# Minibinder variants against a hemerythrin-like domain-containing protein

The target was a hemerythrin-like domain-containing protein from Micromonosporaceae.

Target sequence: MPDTDTPVTPGPEEDVVDLLLAQHAQIEQLFLLVVGGTGDTRRDAFDDLVKLLAAHETAEEEVVHPLARTLPGGGGDAMVDDRLDEERQAKETLQTLIKGGVDADGFDTGIVLLRDAVLTHARYEERYEFPQLRQHVPVDRLRSLATAVRAAEASAPTRPHPSAQSAKGNLAAGPVLAVIDRVRDAVRKPADS

Starting binder sequence: MTKEELKKMSKEELIDLFKENMKEYFKYKEEYENGELDDEEAFSRWLKLHRIILMIAVILIFQ

The two are predicted to dock like this:
């Protein structure tokens, strides 16, 4: 695995397109686990899927689609509005599934319909939006965007870790400052840019 | 707070606001881990924080 202190070739998960592509694969795997699973296994996979979809779609709405509106070949406002409508419909379907729970009548049908909609939407982004970001956004900006998306996702609810005991006060400030420092460093332009 | 309002803020104001929202992230996470928030409340607060943090970061990156 390449060292973060050494210049690396563009690779998986180092810019925001890499990150979002990896998330598409993770979403597809979670759908497989939900569709093929039952009971607590299905429920746990569905909970993970809900969190990942929400984070992923927020990144698309705040990063991908605004850039796509302005970039050549990005399809303009009409194409982006279609993507936002797809995301809204998927959110509505997802909310129905959350409300009913994995044991409700109709969950099996609903989760397959959601999967098909989400994966079709993901293929559109991979074909028509992500290439525009890579072609027109400088790679250092794409890397800064990945840092921002990772930082925002680090705020997701997580289970307590039993071994994570520490002194009061200082632990609370440390993680916040580290994220702030990463974003600040990412947004500072080097003197050579 | 809207994206348009955020775009009017200075870089320093945006960094301070980012810090404030990141502190709120830690606060909600502690409440959730202590059992003071149910899963729906924690998820809703996380979504709001996640979006605001990302909006600010994107504006800073392209400012």
């Amino acid at each position: 695995m390449p060292d973060t202190d050494t210049p690396v070739t563009p690779g998986p998960e180092e810019d925001v397109v890499d990150l979002l592509l990896a998330q598409h694969a993770q979403i597809e795997q979670l759908f497989l686990l939900v569709v093929g699973g039952t009971g607590d296994t299905r429920r746990d996979a569905f909970d993970d899927l809900v969190k990942l979809l929400a984070a992923h779609e927020t990144a698309e709405e705040e990063v991908v689609h605004p850039l796509a509106r302005t970039l050549p070949g990005g399809g303009g406002d009409a194409m982006v509005d279609d993507r936002l409508d797809e995301e809204r419909q998927a959110k509505e379907t997802l909310q129905t599934l959350i409300k009913g729970g994995v044991d409700a009548d109709g969950f099996d049908t609903g989760i397959v319909l959601l999967r098909d909609a989400v994966l079709t939407h993901a293929r559109y982004e991979e074909r028509y939006e992500f290439p525009q970001l890579r072609q027109h956004v400088p790679v250092d900006r794409l890397r800064s965007l990945a840092t921002a998306v990772r930082a925002a996702e680090a705020s997701a609810p997580t289970r307590p870790h039993p071994s994570a005991q520490s002194a009061k006060g200082n632990l609370a400030a440390g993680p916040v400052l580290a994220v702030i420092d990463r974003v600040r460093d990412a947004v500072r332009k080097p003197a050579d840019s | 707070m809207t994206k348009e309002e955020l775009k009017k803020m200075s870089k320093e104001e945006l960094i301070d606001l980012f810090k404030e929202n990141m502190k709120e992230y830690f606060k909600y996470k502690e409440e959730y881990e202590n059992g003071e928030l149910d899963d729906e409340e924690a998820f809703s607060r996380w979504l709001k924080l996640h979006r605001i943090i990302l909006m600010i970061a994107v504006i800073l990156i392209f400012q």

All structures and binding outcomes here were predicted by computation, and none was measured in the laboratory.

## The hydrophobic faces of binder helices 2 and 3

The first design applied Phe18→Asp + Val58→Asp to the starting binder. Phe18, in helix 2, had rested against target Val179 and Ile180, while Val58, in helix 3, had only grazed target Glu62, Val63 and Leu145. Computed binding went down, and the start remained the current lead. The variant could not be placed reliably on the target. Putting carboxylates beside mostly nonpolar surfaces was probably costly, though neither change was tested alone.

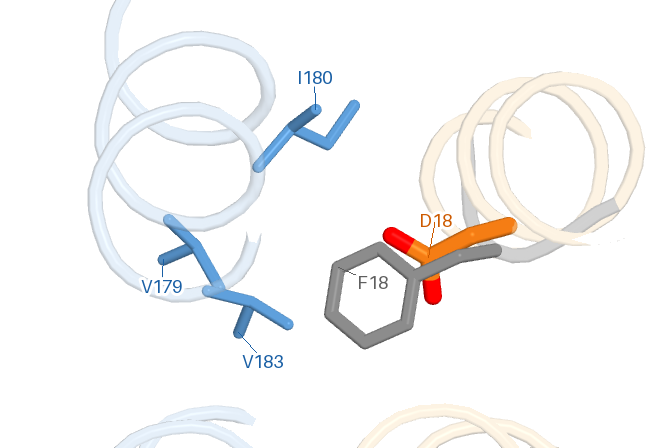
Phe18→Asp is overlaid on the earlier pose, with the old side chain gray, the new one orange, and target Val179, Ile180 and Val183 blue. In every panel, a dashed line is a polar contact in that particular model; the discussion ignores those that don't recur across predictions.

Next came Phe26→Trp + Glu33→Asp + Ile61→Gln. Phe26 had touched target Ala172 and Val176, and Glu33 had no regular partner. Ile61 had lain against target Arg141, Ser144 and Leu145, with a hydrogen bond from its backbone to that arginine. Computed binding fell sharply, again without a dependable pose. A polar amide at position 61 or a larger ring at 26 may have spoiled the fit, but their effects could not be separated.

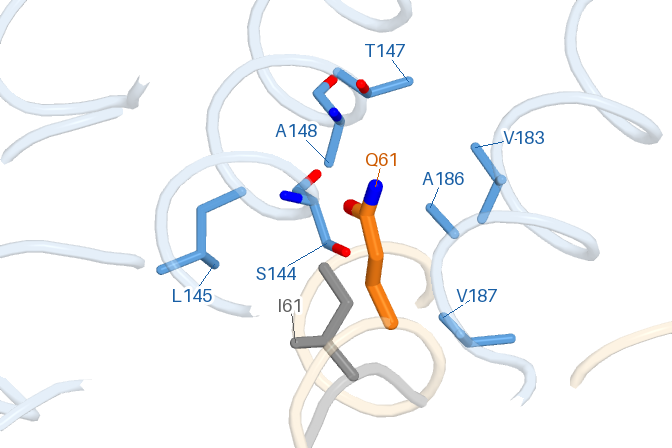
Ile61→Gln is overlaid on the earlier pose near target Ser144, Leu145 and Ala148.

Phe18→Val + Trp46→Met replaced two aromatic residues, the first beside target Val179 and Ile180, the second spread across target Ala55, Ser155, Ala156 and Pro157. The pair lowered computed binding and left the binder's position uncertain. Both replacements were smaller, so lost packing surface was a plausible cause.

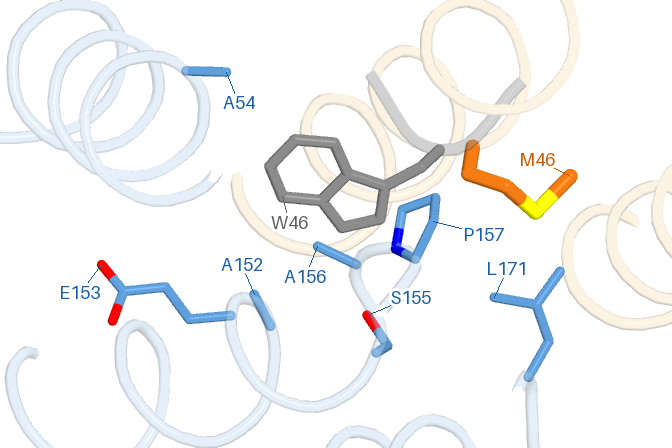
Trp46→Met is shown with target Ala54, Ser155, Ala156 and Pro157.

Ile53→Leu altered a residue that had just brushed target Ala152. Computed binding held steady, and the change was not kept. Leu53 had no persistent partner. Elsewhere, binder Ala42 met target Pro157 and binder Phe26 left target Ala172. A conservative swap at the margin of the interface probably had little to gain or lose.

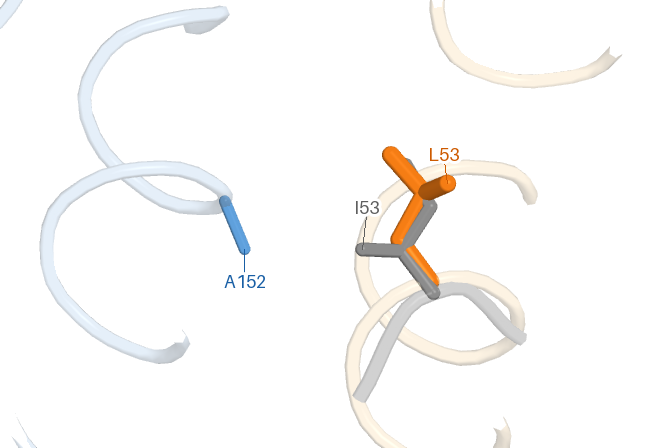
Ile53→Leu is shown beside target Ala152.

Phe18→Pro, made alone, removed the ring that lay against target Val179 and Ile180. Computed binding went up, making this the current lead. Pro18 had no lasting contact with the target, but binder Tyr25 gained a hydrogen bond to the backbone of target Ser155, while binder Phe26 lost target Ala172. Proline usually disturbs a helix and may have adjusted how helix 2 sat, but the contacts did not clearly explain the gain.

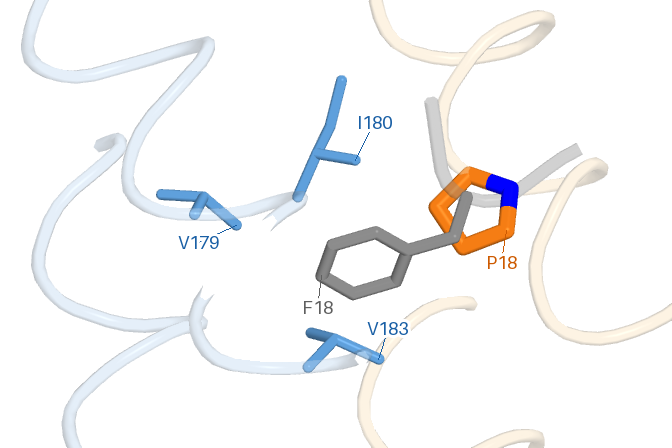
Phe18→Pro is shown with target Val179, Ile180 and Val183.

## The alanine-rich patch and its surroundings

His50→Phe changed a helix 3 residue that sat among target Ala55, Thr58, Ala152 and Glu153. It raised computed binding and joined Pro18 in the current lead. Phe50 kept those neighbors and also reached target Ala59 and Val149. The pose shifted, bringing binder Met22 and Phe26 onto target Val179 and Phe26 onto target Ser155, while binder Leu54 left target Thr58. This largely nonpolar patch between two target helices probably suited a phenyl ring better than a polar imidazole.

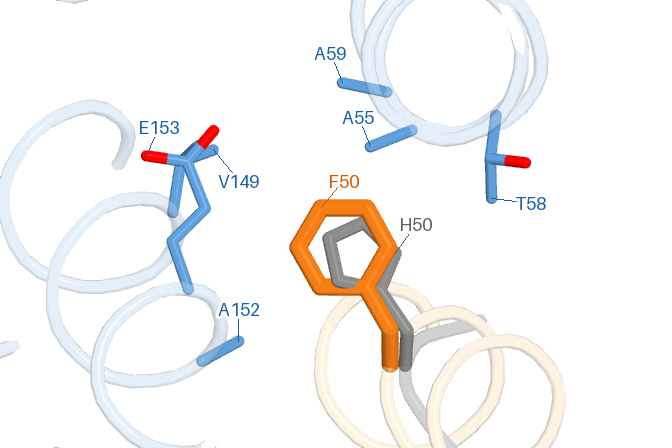
His50→Phe is shown among target Ala55, Thr58, Ala59, Val149, Ala152 and Glu153.

In the current lead, binder Ile15 leaned on target Arg184. With Ile15→Lys, computed binding went down. The lysine found no stable partner, binder Met22 lost target Val179, and binder Tyr25 and Phe26 lost their packing against target Ser155. Giving up the contact at position 15 without forming another may have loosened helix 2 along its length.

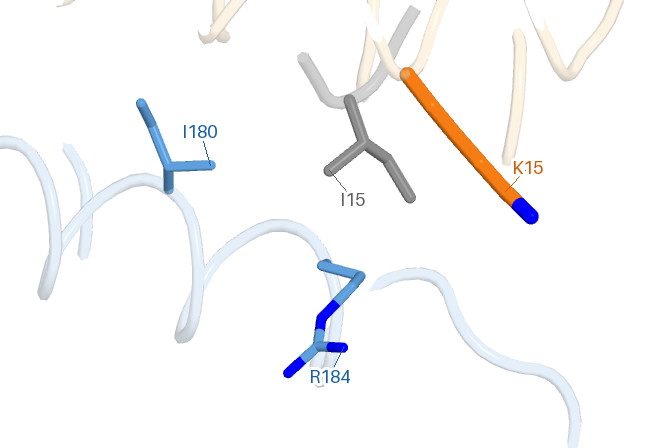
Ile15→Lys is shown near target Ile180 and Arg184.

## The target loop around Pro157

Trp46→Met was then tried alone. The tryptophan had covered target Ala55, Glu153, Ser155, Ala156 and Pro157, with hydrogen bonds to target Ser155 and the backbone of target Ala152. The drop in computed binding was large. Met46 reached only target Ala156 and Pro157 and made neither bond. Binder Met22 and Phe26 also lost contacts, and binder Lys19 came near the like charge of target Arg184. The indole appeared to anchor the binder through a broad surface and a hydrogen-bond donor, both of which the methionine side chain lacks.

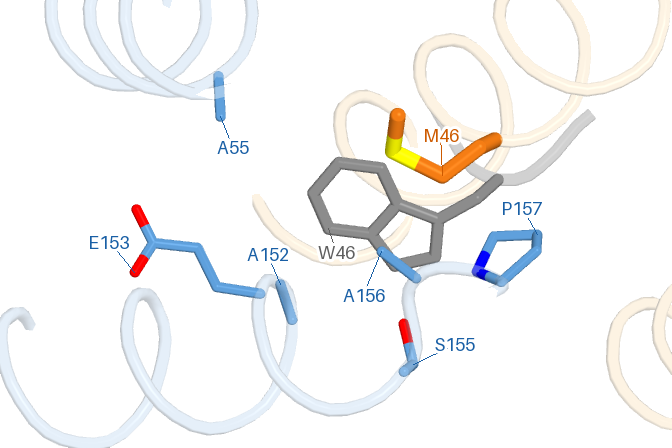
Trp46→Met is shown with target Ala55, Ala152, Glu153 and Ser155 through Pro157.

Tyr25→Ala + Tyr28→Ile exchanged two tyrosines in helix 2. Tyr25 had touched target Ser155 and hydrogen-bonded to its backbone, whereas Tyr28 had no consistent contact in the current lead. Computed binding rose, and both changes were carried forward. Ala25 only skimmed target Ser155, as Ile28 did target Pro157. Binder Lys19 gained a salt bridge to target Asp181, although it also neared target Arg184, and binder Met22 moved from target Val179 to Ala152. Binder Glu33 lost a hydrogen bond to the backbone of target Thr158. Less bulk may have let helix 2 settle more favorably, but neither change could be credited alone.

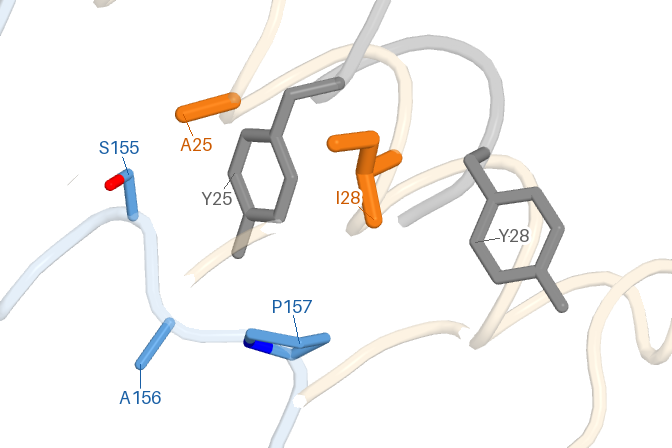
Tyr25→Ala + Tyr28→Ile is shown beside target Ser155, Ala156 and Pro157.

## The target helices around Ala152 and Val176

Met22→Tyr + Phe26→Lys + Leu54→Ile involved both main binding helices. Met22 had contacted target Ala152, Val176 and Leu177, and Phe26 had spanned target Ala154, Ser155, Ala172, Ala173 and Val176. Leu54 had met target Ala59, Glu62 and Val149. Computed binding went up, and this design became the current lead.

Tyr22 lay on target Ala151, Ala152 and Ser155, hydrogen-bonding to the Ala152 backbone. Lys26 had no regular partner, and Ile54 retained target Glu62 and Val149. Binder Trp46 and Ile53 picked up target Glu153 and Ala152, respectively, while binder Ile15 and Lys19 withdrew from target Arg184 and Asp181. Closer packing around target Ala152 may have outweighed the losses, though the share of each change was unknown.

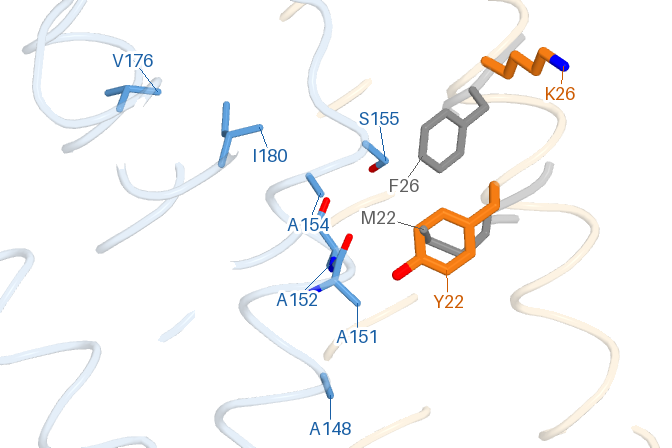
Met22→Tyr + Phe26→Lys is shown with target Ala151, Ala152, Ala154, Ser155 and Val176.

Pro18→Phe + Tyr22→Met + Lys26→Phe returned three positions to their starting residues and left Ile54 in place. Of the outgoing residues, only Tyr22 had steady contacts, with target Ala151, Ala152 and Ser155. The combination raised computed binding and took over as the current lead.

Phe18 again covered target Val179 and Ile180, Met22 touched target Ala151, Ala152 and Val176, and Phe26 met target Ala154 and Ser155. Binder Ile15 regained target Arg184, binder Lys19 reached target Ile180, and binder Lys29 hydrogen-bonded to the backbone of target Ala154. A continuous nonpolar stripe probably engaged more of helix 2. Since earlier gains had accompanied the removal of these same residues, their value may have depended on the surrounding sequence.

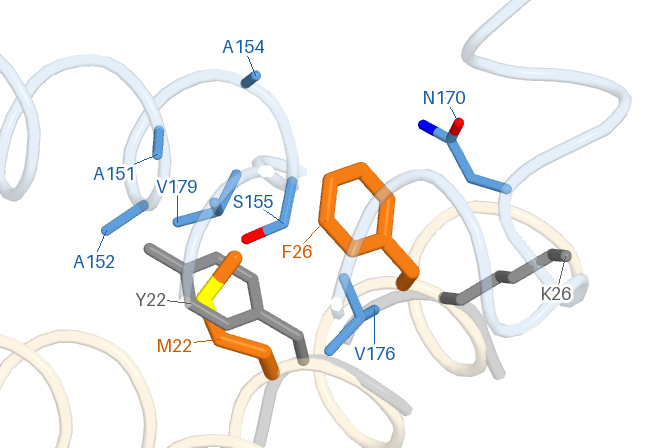
Tyr22→Met + Lys26→Phe is shown near target Ala151, Ala152, Ala154, Ser155 and Val176, with the old binder overlaid on the new pose.

Lys23→Glu + Arg45→Ile removed two positive charges. Lys23 had rested on target Val176, while Arg45 had no settled contact. Computed binding was essentially unchanged, so the current lead stood. Neither new residue engaged the target, though binder Ile15 gained target Ile180 and binder Lys19 reached target Val176, perhaps making up for the lost contact.

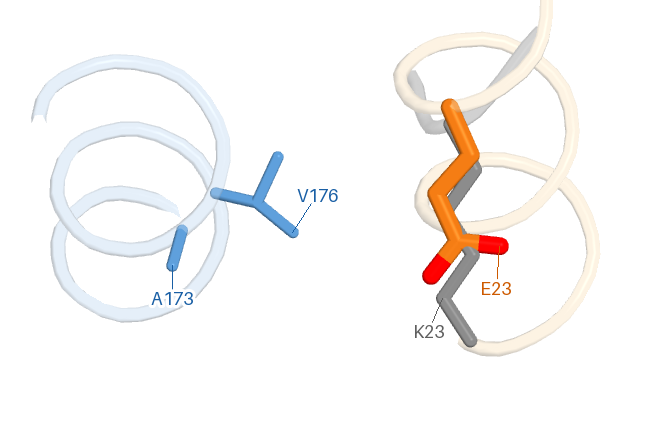
Lys23→Glu is shown with target Ala173 and Val176.

## The rim and the binder's C-terminal end

Lys29→Arg + Asp39→Ala + Phe43→Met followed. Lys29 had run along target Ser155 through Pro157 and bonded to the backbone of target Ala154. Asp39 had formed a salt bridge with target Lys51, and Phe43 had touched target Lys51, Ala54 and Pro157. Computed binding stayed about level, and the changes were set aside. Arg29 reproduced the lysine's contacts, Ala39 lost the salt bridge, and Met43 kept target Lys51 and Pro157. The bridge may have been worth little, as is common for ion pairs exposed to water.

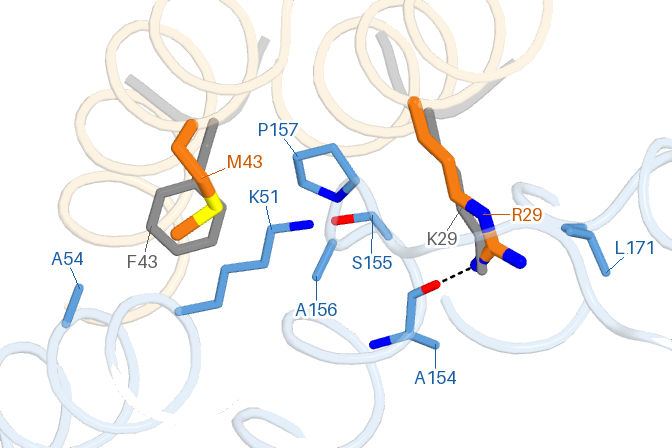
Lys29→Arg + Phe43→Met is shown with target Lys51, Ala54 and Ala154 through Pro157.

Ala42→Ile + Met55→Gln + Phe62→Trp ranged along helix 3. Ala42 had touched target Pro157, Met55 had lain on target Glu62, and Phe62 had nestled among target Leu67, Val137, Arg141 and Leu145. Computed binding declined. Ile42 kept its partner and Gln55 added a hydrogen bond to target Glu62, but Trp62 no longer touched target Arg141. Binder Lys19 also approached the like charge of target Arg184. The larger ring may have fitted poorly, although either companion change could have contributed.

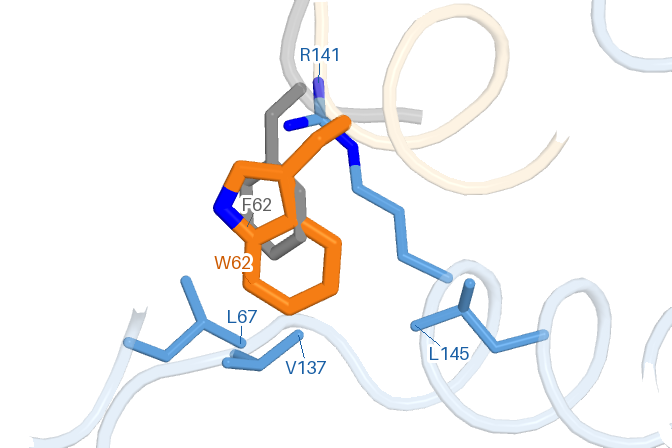
Phe62→Trp is shown among target Leu67, Val137, Arg141 and Leu145.

Tyr32→Glu + Ile61→Met replaced a ring lying on target Pro157 and Thr158 and a branched side chain against target Arg141, Ser144 and Leu145. Together they brought computed binding down. Glu32 held only the proline, while Met61 kept the isoleucine's neighbors and made a hydrogen bond from its backbone to target Arg141. Binder Lys29 gained a bond to the backbone of target Ala156, but binder Trp46 lost its bond to the backbone of target Ser155. Thinner coverage of the loop was one possible cause, and methionine's greater flexibility another.

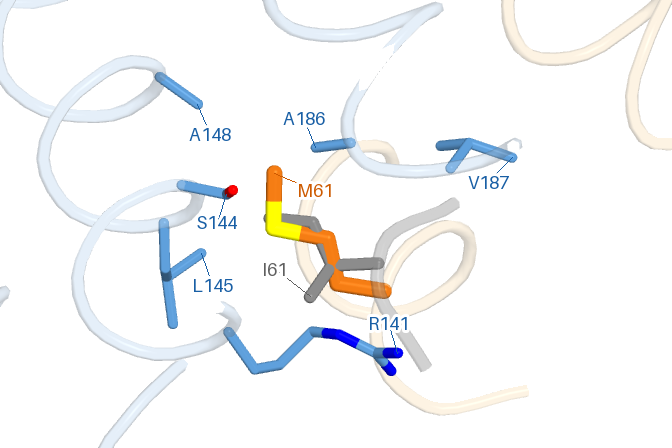
Ile61→Met is shown with target Arg141, Ser144, Leu145 and Ala148.

## Charged positions along the flanks

Lys23→Glu was tested by itself, again replacing the side chain beside target Val176. Computed binding hardly moved, and the current lead was retained. Glu23 made no lasting contact, and binder Ile28 slipped off target Pro157. The lysine's contact therefore seemed to contribute little.

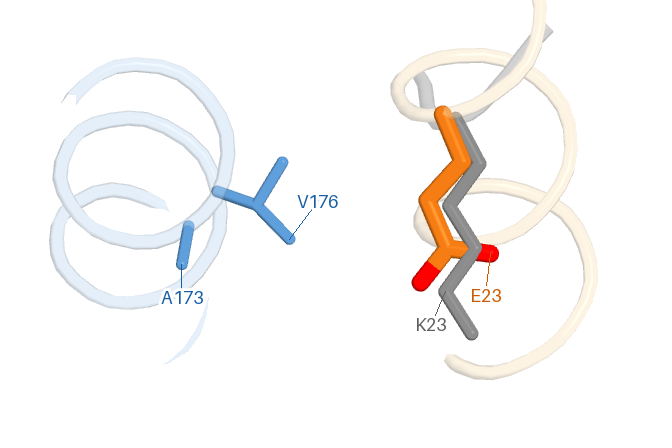
Lys23→Glu is shown beside target Ala173 and Val176.

Ile15→Arg + Arg51→Glu + Leu60→Ile added one charge and reversed another. Ile15 had touched target Arg184, and Leu60 target Val183. Arg51 had lain on target Thr58 and Glu62, forming salt bridges with target Glu61 and Glu62 near the like charge of target Lys91. Computed binding remained about the same, and the design was not adopted.

Arg15 reached target Leu177 and formed a salt bridge with target Asp181, finding partners where lysine had found none. Glu51 kept its packing but lost the bridges and faced the negative charge of target Glu62, while Ile60 moved to target Ile180. Gains and losses may have cancelled, or these charges may simply have mattered little.

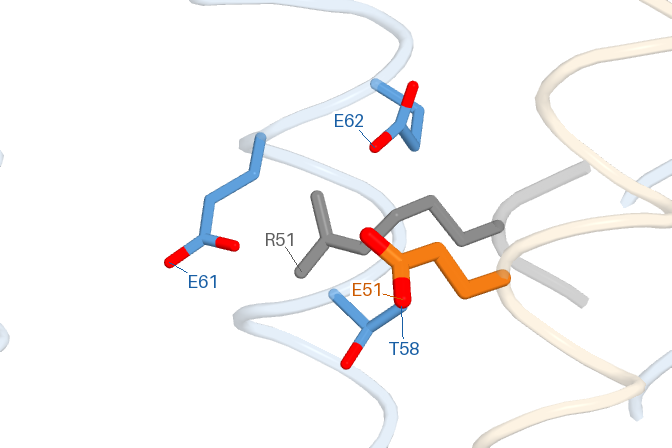
Arg51→Glu is shown with target Thr58, Glu61 and Glu62.

## The whole interface

The best design was the one produced by Pro18→Phe + Tyr22→Met + Lys26→Phe. Its net difference from the start was Tyr25→Ala + Tyr28→Ile + His50→Phe + Leu54→Ile. Computed binding was far higher than for the starting binder, and the interface was predicted with confidence.

Final binder sequence: MTKEELKKMSKEELIDLFKENMKEAFKIKEEYENGELDDEEAFSRWLKLFRIIIMIAVILIFQ

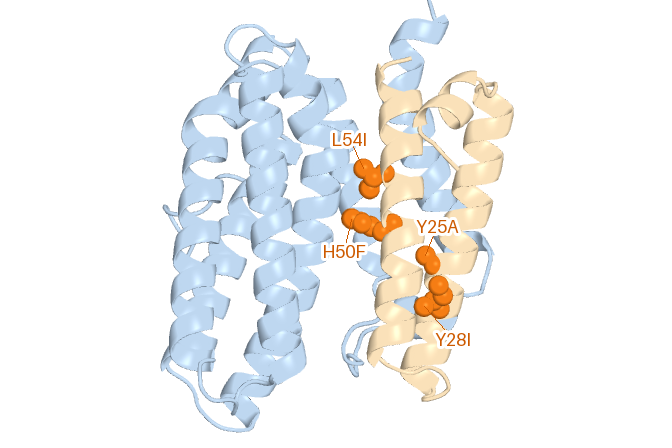
The final complex is shown with the target pale blue, the binder pale orange, and side chains that differ from the start as orange spheres.

The predictions favored a mostly nonpolar face built on two aromatic residues in binder helix 3, each supported by a single-change comparison. Position 46 called for tryptophan, which both packed and hydrogen-bonded around target Ser155 through Pro157. Position 50 preferred phenylalanine to histidine in the alanine-rich patch. Binder Ile54, Ile61 and Phe62 extended this face toward target Val149, Leu145 and Leu67, although the evidence for them came only from combined changes.

On binder helix 2, the favored combination was hydrophobic Ile15, Phe18, Met22 and Phe26, with side chains smaller than tyrosine at 25 and 28 and with Tyr32 over the target loop. Binder positions 23 and 53 tolerated the substitutions tried, as did 29, 39, 43, 45, 51 and 60 in combination, so salt bridges appeared secondary to packing.

The predictions argued most clearly against methionine at binder position 46 and lysine at 15. With less certainty, since the changes came in groups, they also disfavored aspartate at 18 and 58, glutamate at 32, glutamine or methionine at 61, and enlarging Phe26 or Phe62 to tryptophan.